Researcher: The target is phage tail assembly chaperone protein E (also called 41 or 14), represented by this sequence: MLSRESILAADDLPREEVSIPEWNGTVFVQTMTGTERDRLEAAYNKEPGKDFRARMAVATVCDETGKRLFSEKDILPLGTKSAAALDRILEVAMRLSAFTKKDVDALEGNSNASPSEDSASSSH

The starting minibinder is: MSREEAIRRIRRLIAKAERRVRELEAEGAPEEVRYEARDILYYLKYLLMRILAAGDNFYAGLSEEEIRAKSELIRRILDELERAL

The predicted pose of the binder on its target:
């Protein structure tokens, strides 16, 4: 039986272990909260095309319990790290952020379904 | 810029960015140049995912002026990324 307390206490953010040989270990990558996503997007709108992978890593990389490993002070240092390491993190972060397999297929350019302006109504 | 126009342009930019990344990898380009191109590629993919997921809600709750401002911001961002490729 679900309760308010069990729902609020639940860890409902999917995460996945990612091997990072360049760093001699593993990290976890977790989906962002709505607040973290808004913060990421606001920062990126200010300076487009800059440090996106590092910003995504700060927003998503965590330990096995979901505790974030990095903060905003780490964006610049992360930008100096291995591109391959950041790419591994980003591939997982993007996959976990997708709503369906259809969304993933659209990102890979294998979409047979064009977005439709009439596909769904907005919520009230 | 309508949601559909943005989606079409972003898909074209993703294809362009993927070609650019492959070219830079094949040339053995400096790490900094390859890093920037990959950053742009992943950001474009993220933006596409967000626009697709929002569906008809992409402009929901915004006034006509706010819609125009958001549309212009997106256009400027895409223009900057395209020039950087």

Modeller: All structures and binding effects here are computed predictions, not measurements.

Researcher: The first mutant changes the binder's D to Q at position 39 and A to M at position 53. D39 hydrogen-bonds to the target backbone at D51, F52 and R53 and salt-bridges R53; A53 touches target F99. Is predicted binding up, down or flat?

Modeller: Sharply down, with no reliable bound arrangement. Glutamine may be too long for those backbone bonds, but either mutation could be responsible.

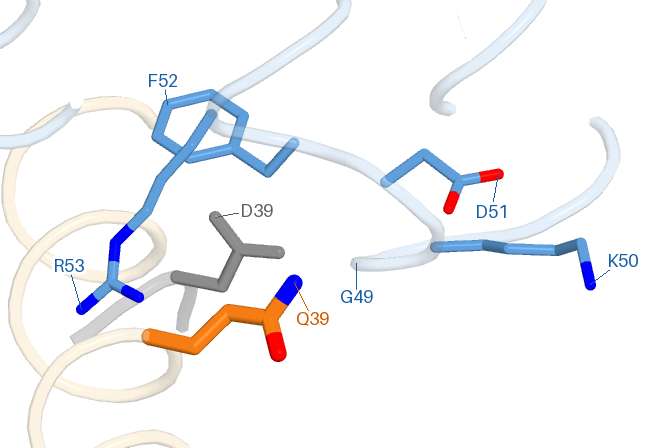
D to Q at position 39 near target D51, F52 and R53, with the old side chain gray, the new orange and target residues blue. Here and below, any dashes link polar atoms that lie close in one sampled model; the text goes by what most predictions agree on, which may be fewer bonds.

Researcher: Take Y to L at position 46 and L to K at position 52. Y46 hydrogen-bonds to target E41 and lies against F52, M56 and M94; L52 touches target A106. Is modelled binding better or worse than for the template, our best design so far?

Modeller: Far worse, and the binder's placement becomes uncertain. Leucine lacks tyrosine's ring and hydroxyl, which may matter, as may the added lysine.

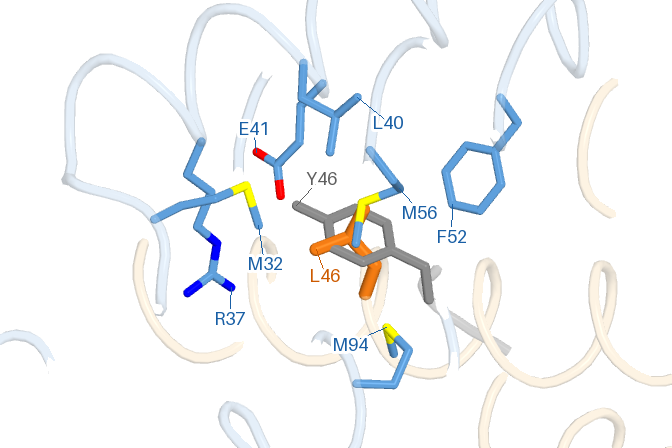
Y to L at position 46, among target E41, F52, M56 and M94.

Researcher: Binder R38 salt-bridges target D87. Does R to E at position 38, with Y to R at position 46, compromise predicted binding?

Modeller: Yes, severely; no convincing complex forms. Glutamate could repel target D87, while arginine brings charge to Y46's largely nonpolar site.

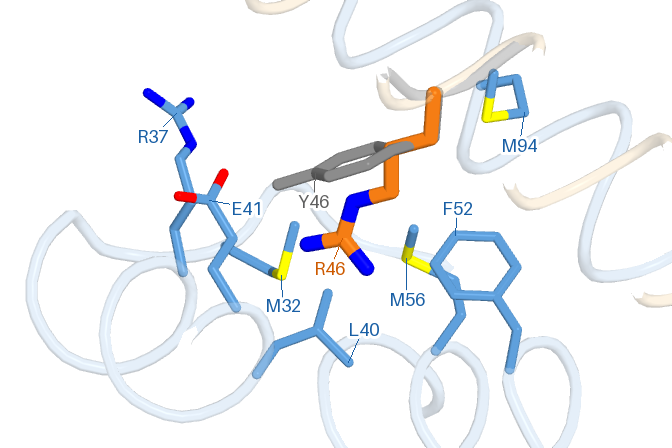
Y to R at position 46, overlaid on the template's pose near target E41, F52 and M94.

Researcher: Binder K45 rests against target L107. After K to T at position 45 and Y to I at position 46, is expected binding up, down or flat?

Modeller: Far down, without a dependable structure. Both replacements branch near the backbone, which helices tend to dislike, and isoleucine cannot supply tyrosine's hydrogen bond.

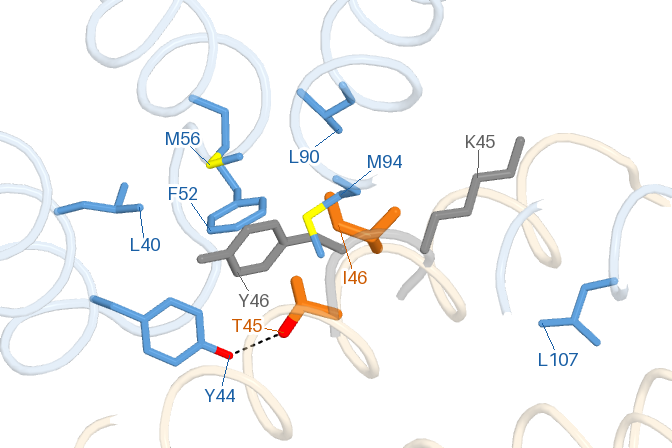
Y to I at position 46 and K to T at position 45, with target F52, M94 and L107.

Researcher: Next come D to N at position 39, the residue holding the target backbone, and D to L at position 56, a loop residue without steady contact. Better or worse?

Modeller: Neither; predicted binding is about equal, so the template stays. The binder shifts, and N39 hydrogen-bonds to target R53 and its backbone, while binder Y35 bonds to target D51. Losing the salt bridge may be offset by less repulsion from D51.

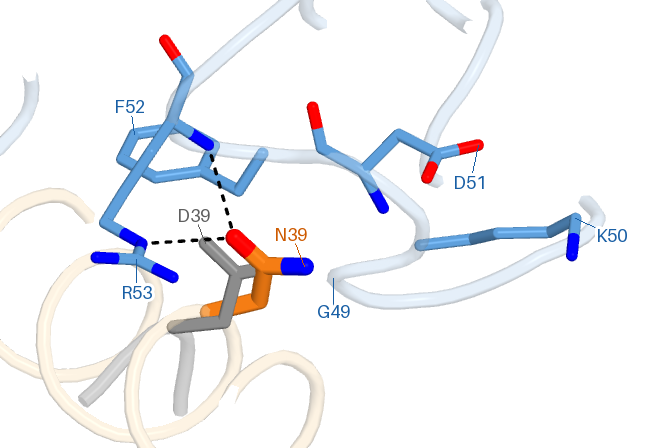
D to N at position 39, beside target D51, F52 and R53.

Researcher: Does N to Q at position 57, another loop position without lasting target contact, compromise computed binding?

Modeller: No, it matches the template. Glutamine finds no partner either, which probably explains the indifference.

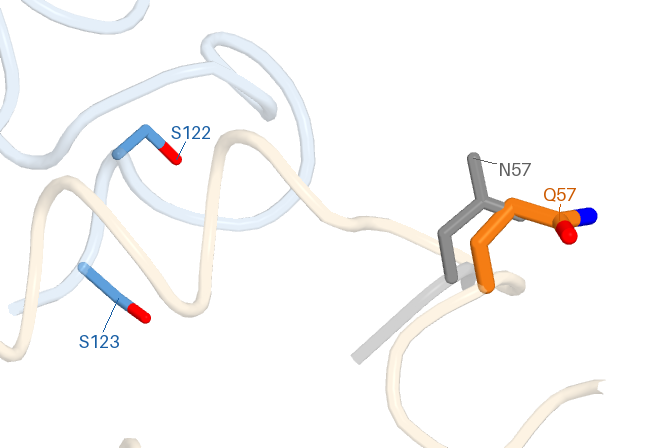
N to Q at position 57, with target S122 and S123.

Researcher: Now E to P at position 4, which has no steady contact, and Y to E at position 46, which engages target E41 and F52. Up, down or flat?

Modeller: Predicted binding falls steeply, leaving no trustworthy pose. Glutamate could repel target E41, and proline might disturb the binder's first helix.

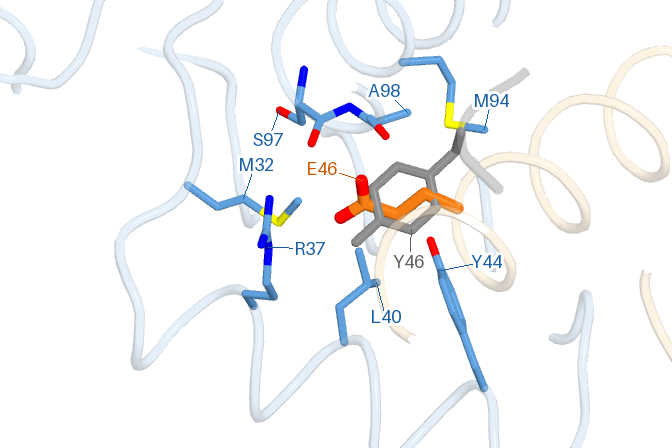
Y to E at position 46, near target R37, L40, Y44 and M94.

Researcher: Consider Y to A at position 42 and M to L at position 49. Y42 touches target F52, R53 and L90 and hydrogen-bonds to E91; M49 meets target S97 and L107. Is modelled binding better or worse?

Modeller: Better, and both mutations enter the template. The binder repositions, with A42 still against target F52 and R53, and L49 reaching target M94, F99, D103 and L107. Less bulk at 42 may let the helix settle, or leucine may fit better; their contributions aren't separable.

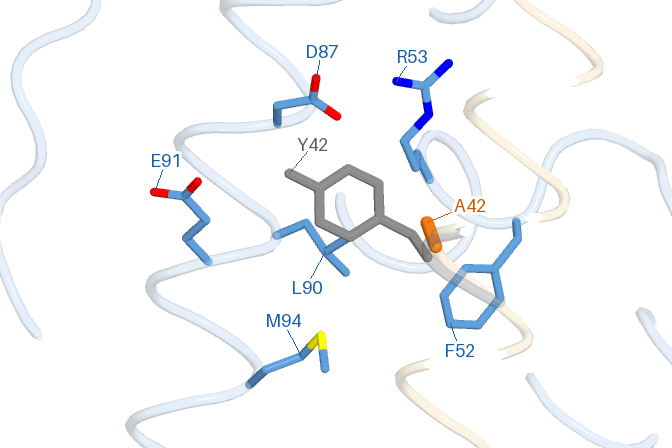
Y to A at position 42, with target F52, R53, L90 and E91.

Researcher: Binder E36 has no steady partner, while R50 salt-bridges target E41 and touches R37 and F99. Do E to Y at position 36 and R to A at position 50 compromise predicted binding?

Modeller: Yes, they do. Y36 picks up target K50, but A50 makes no lasting contact. The lost bridge and packing plausibly outweigh any relief from the like charge of target R37.

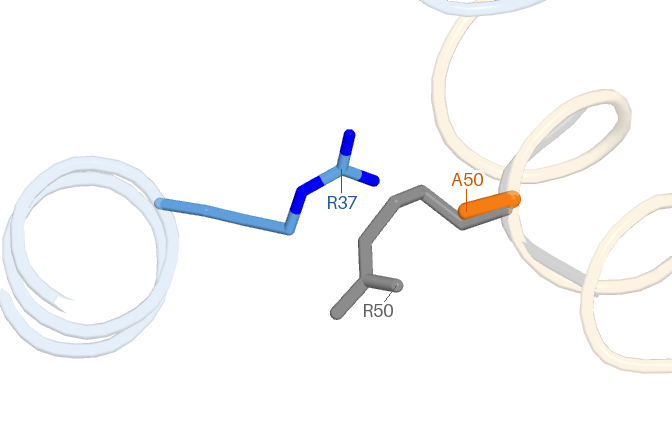
R to A at position 50 near target R37, with the old binder overlaid on the new pose.

Researcher: Binder E80, on the third helix, touches target P48. Up, down or flat after E to F at position 80?

Modeller: Flat in the prediction, so E80 stays. Phenylalanine also touches target P48, but binder I77 loses that contact, perhaps cancelling any benefit.

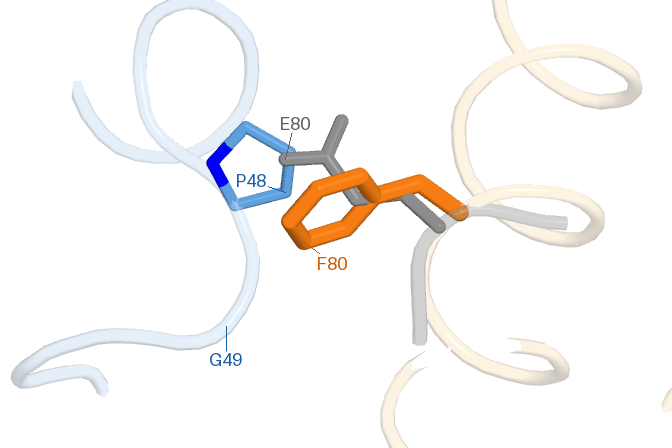
E to F at position 80, beside target P48 and G49.

Researcher: Binder L49 contacts target M94, F99, D103 and L107. Does L to Y at position 49 leave expected binding better or worse?

Modeller: Worse. Tyrosine keeps only M94, the binder shifts, and its I77 loses target N45. The ring seems too bulky for leucine's place.

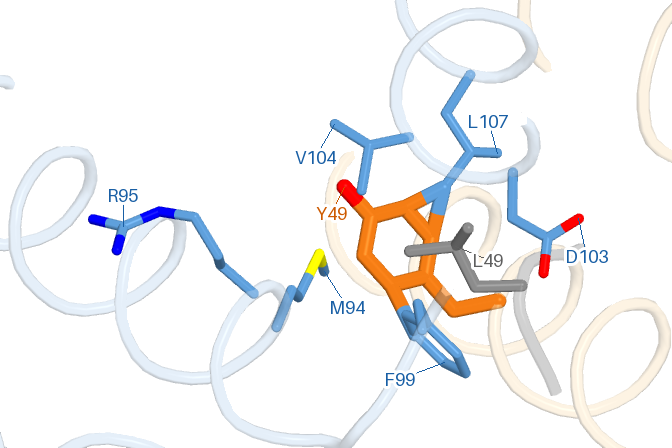
L to Y at position 49, among target M94, F99, D103 and L107.

Researcher: Do A to Y at position 15 and E to W at position 18, first-helix positions without steady target contacts, compromise modelled binding?

Modeller: No, they match the template and aren't kept. W18 lies against target A113 and S114 and bonds to A113's backbone, while Y15 grazes S114. These contacts, outside the main site, apparently add little.

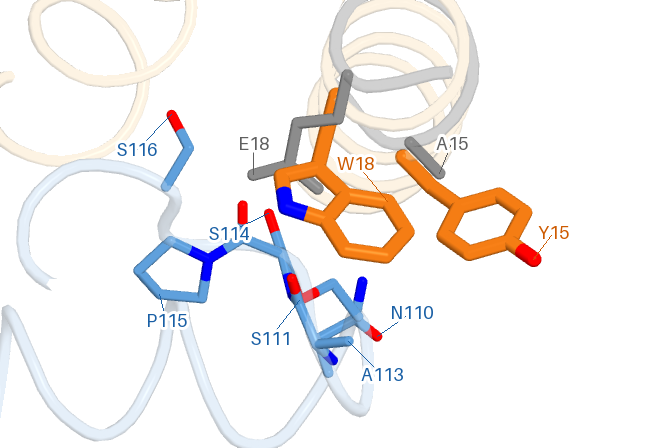
E to W at position 18 and A to Y at position 15, near target A113 and S114.

Researcher: Binder Y35 touches target G79 and L86, and its backbone bonds to target R53; Y46 still meets target E41, F52 and M56. Where does predicted binding go after Y to Q at position 35 and Y to R at position 46?

Modeller: Far down, with no credible placement. Every mutant replacing Y46 shares this outcome, which suggests an anchor, although each carries a second mutation.

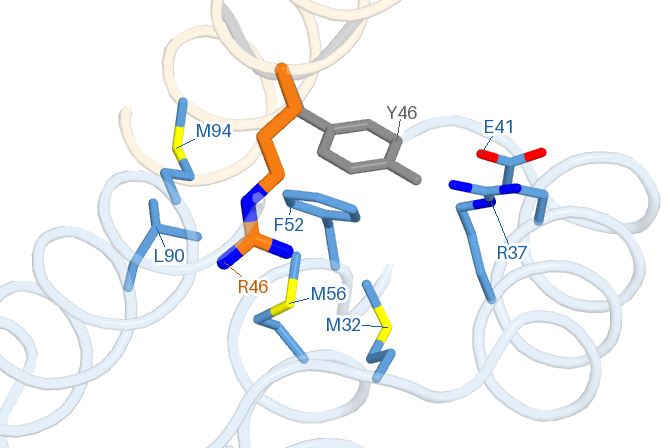
Y to R at position 46, superimposed on the template's pose beside target E41, F52 and M56.

Researcher: Binder L81 sits against target P48. Is computed binding better or worse with L to M at position 81?

Modeller: Worse. Methionine keeps P48 and adds target G49, but binder L73 loses target N45. The longer, more flexible chain may unsettle the third helix's fit.

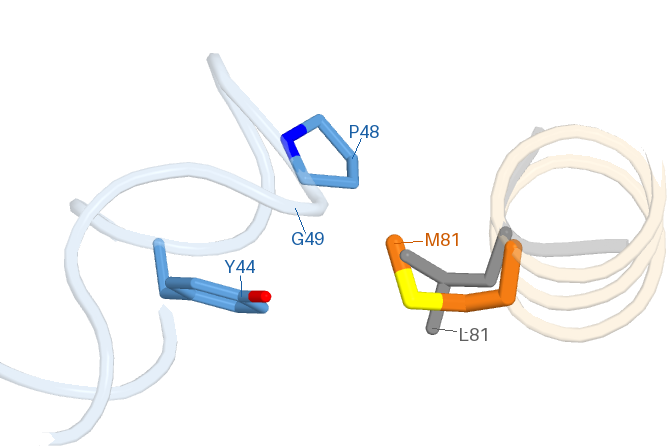
L to M at position 81, with target Y44, P48 and G49.

Researcher: Binder Y43 leans on target Y44 and F52. Does Y to G at position 43 compromise predicted binding?

Modeller: No, it's an improvement and joins the template. G43's backbone hydrogen-bonds to target Y44, binder Y46 gains target L40, and binder I77 gains Y44. Glycine usually costs helix stability, but removing the ring may allow a closer approach.

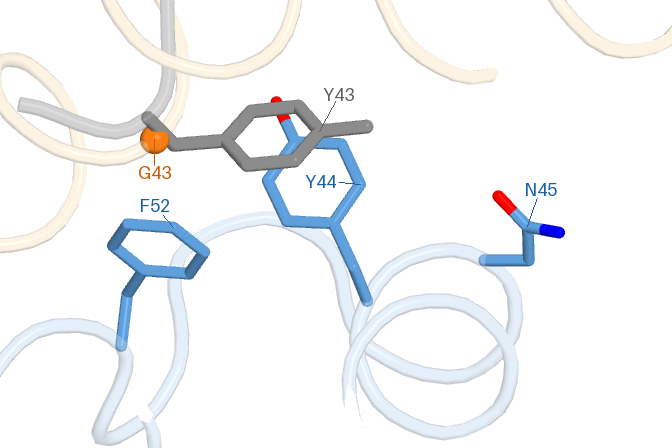
Y to G at position 43, beside target Y44, N45 and F52.

Researcher: Binder I77 now touches target Y44, N45 and P48. Up, down or flat after I to L at position 77?

Modeller: Modelled binding is down. Leucine touches the same residues, so the contacts don't explain it; side-chain shape may matter.

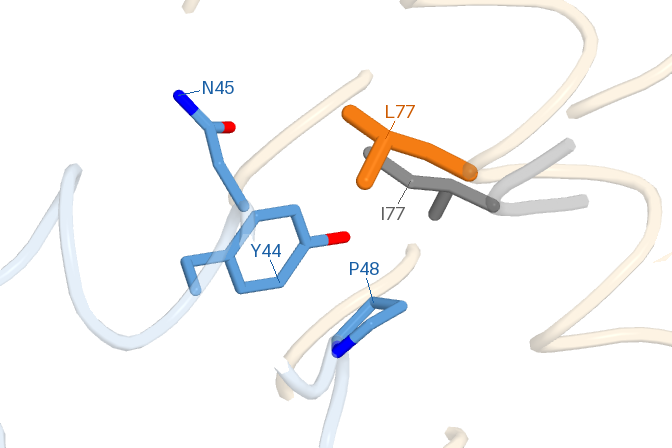
I to L at position 77, against target Y44, N45 and P48.

Researcher: Take D to N at position 39 with L to M at position 47. D39 salt-bridges target R53 and bonds to its backbone, but sits near negatively charged D51; L47 only brushes target Y44. Better or worse?

Modeller: Predicted binding is better, and both are carried forward. M47 packs against target Y44, N39 hydrogen-bonds to target R53 and its backbone, and binder Y35 and R38 gain target D51 and A83, respectively. Asparagine's earlier flat result points toward methionine, but that mutant differs in other ways too.

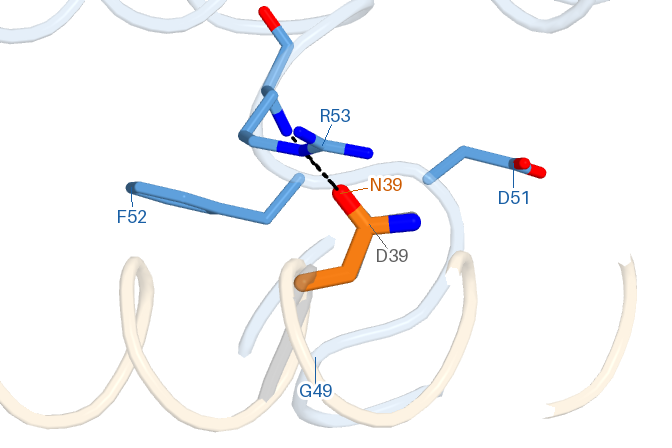
D to N at position 39, near target D51, F52 and R53.

Researcher: With binder N39 bonded to target R53, and I77 against target Y44, N45 and P48, do N to E at position 39 and I to D at position 77 compromise expected binding?

Modeller: Yes, drastically, with no well-defined complex. Glutamate may be repelled by target D51, and aspartate puts charge into a packing position.

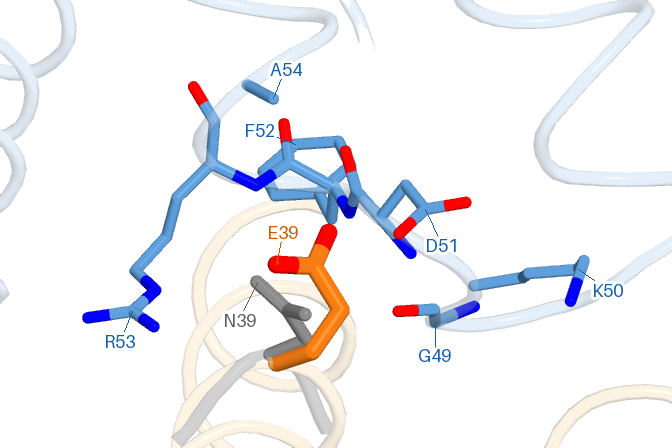
N to E at position 39, overlaid on the template's pose near target D51, F52 and R53.

Researcher: Which design ranks best overall?

Modeller: The one carrying N39, A42, G43, M47 and L49, predicted to bind far better than the start: MSREEAIRRIRRLIAKAERRVRELEAEGAPEEVRYEARNILAGLKYMLLRILAAGDNFYAGLSEEEIRAKSELIRRILDELERAL

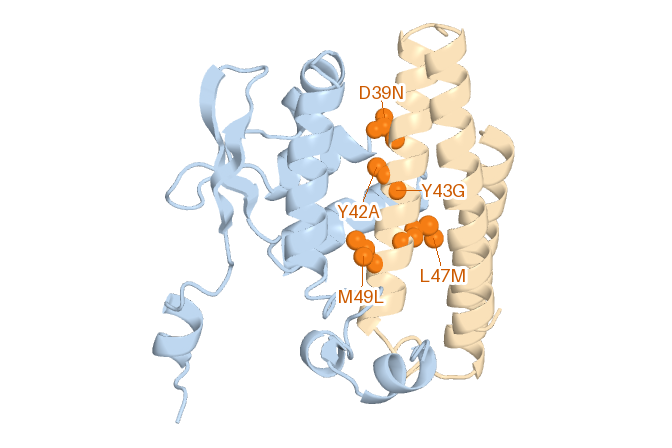
The final complex, with the target pale blue, the binder pale orange and side chains differing from the start as orange spheres.

Researcher: What does this target want from a binder?

Modeller: The predictions favor an interface built on the binder's second helix. Y46 sits among target M32, L40, F52, M56 and M94 and hydrogen-bonds to target E41, which binder R50 salt-bridges. Around them, the favored combination is small residues at 42 and 43, methionine at 47 against target Y44, leucine at 49 against target M94, and a short hydrogen-bonding side chain at 39 for target R53. On the third helix, I77 and L81 supply nonpolar packing around target P48, where even conservative swaps rank lower.

The predictions disfavor tyrosine at 49 and show no gain from aromatic residues at 15, 18 or 80. On the less certain evidence of paired mutations, they also argue against replacing Y46 or R50, lengthening residue 39, or putting a charge at 77.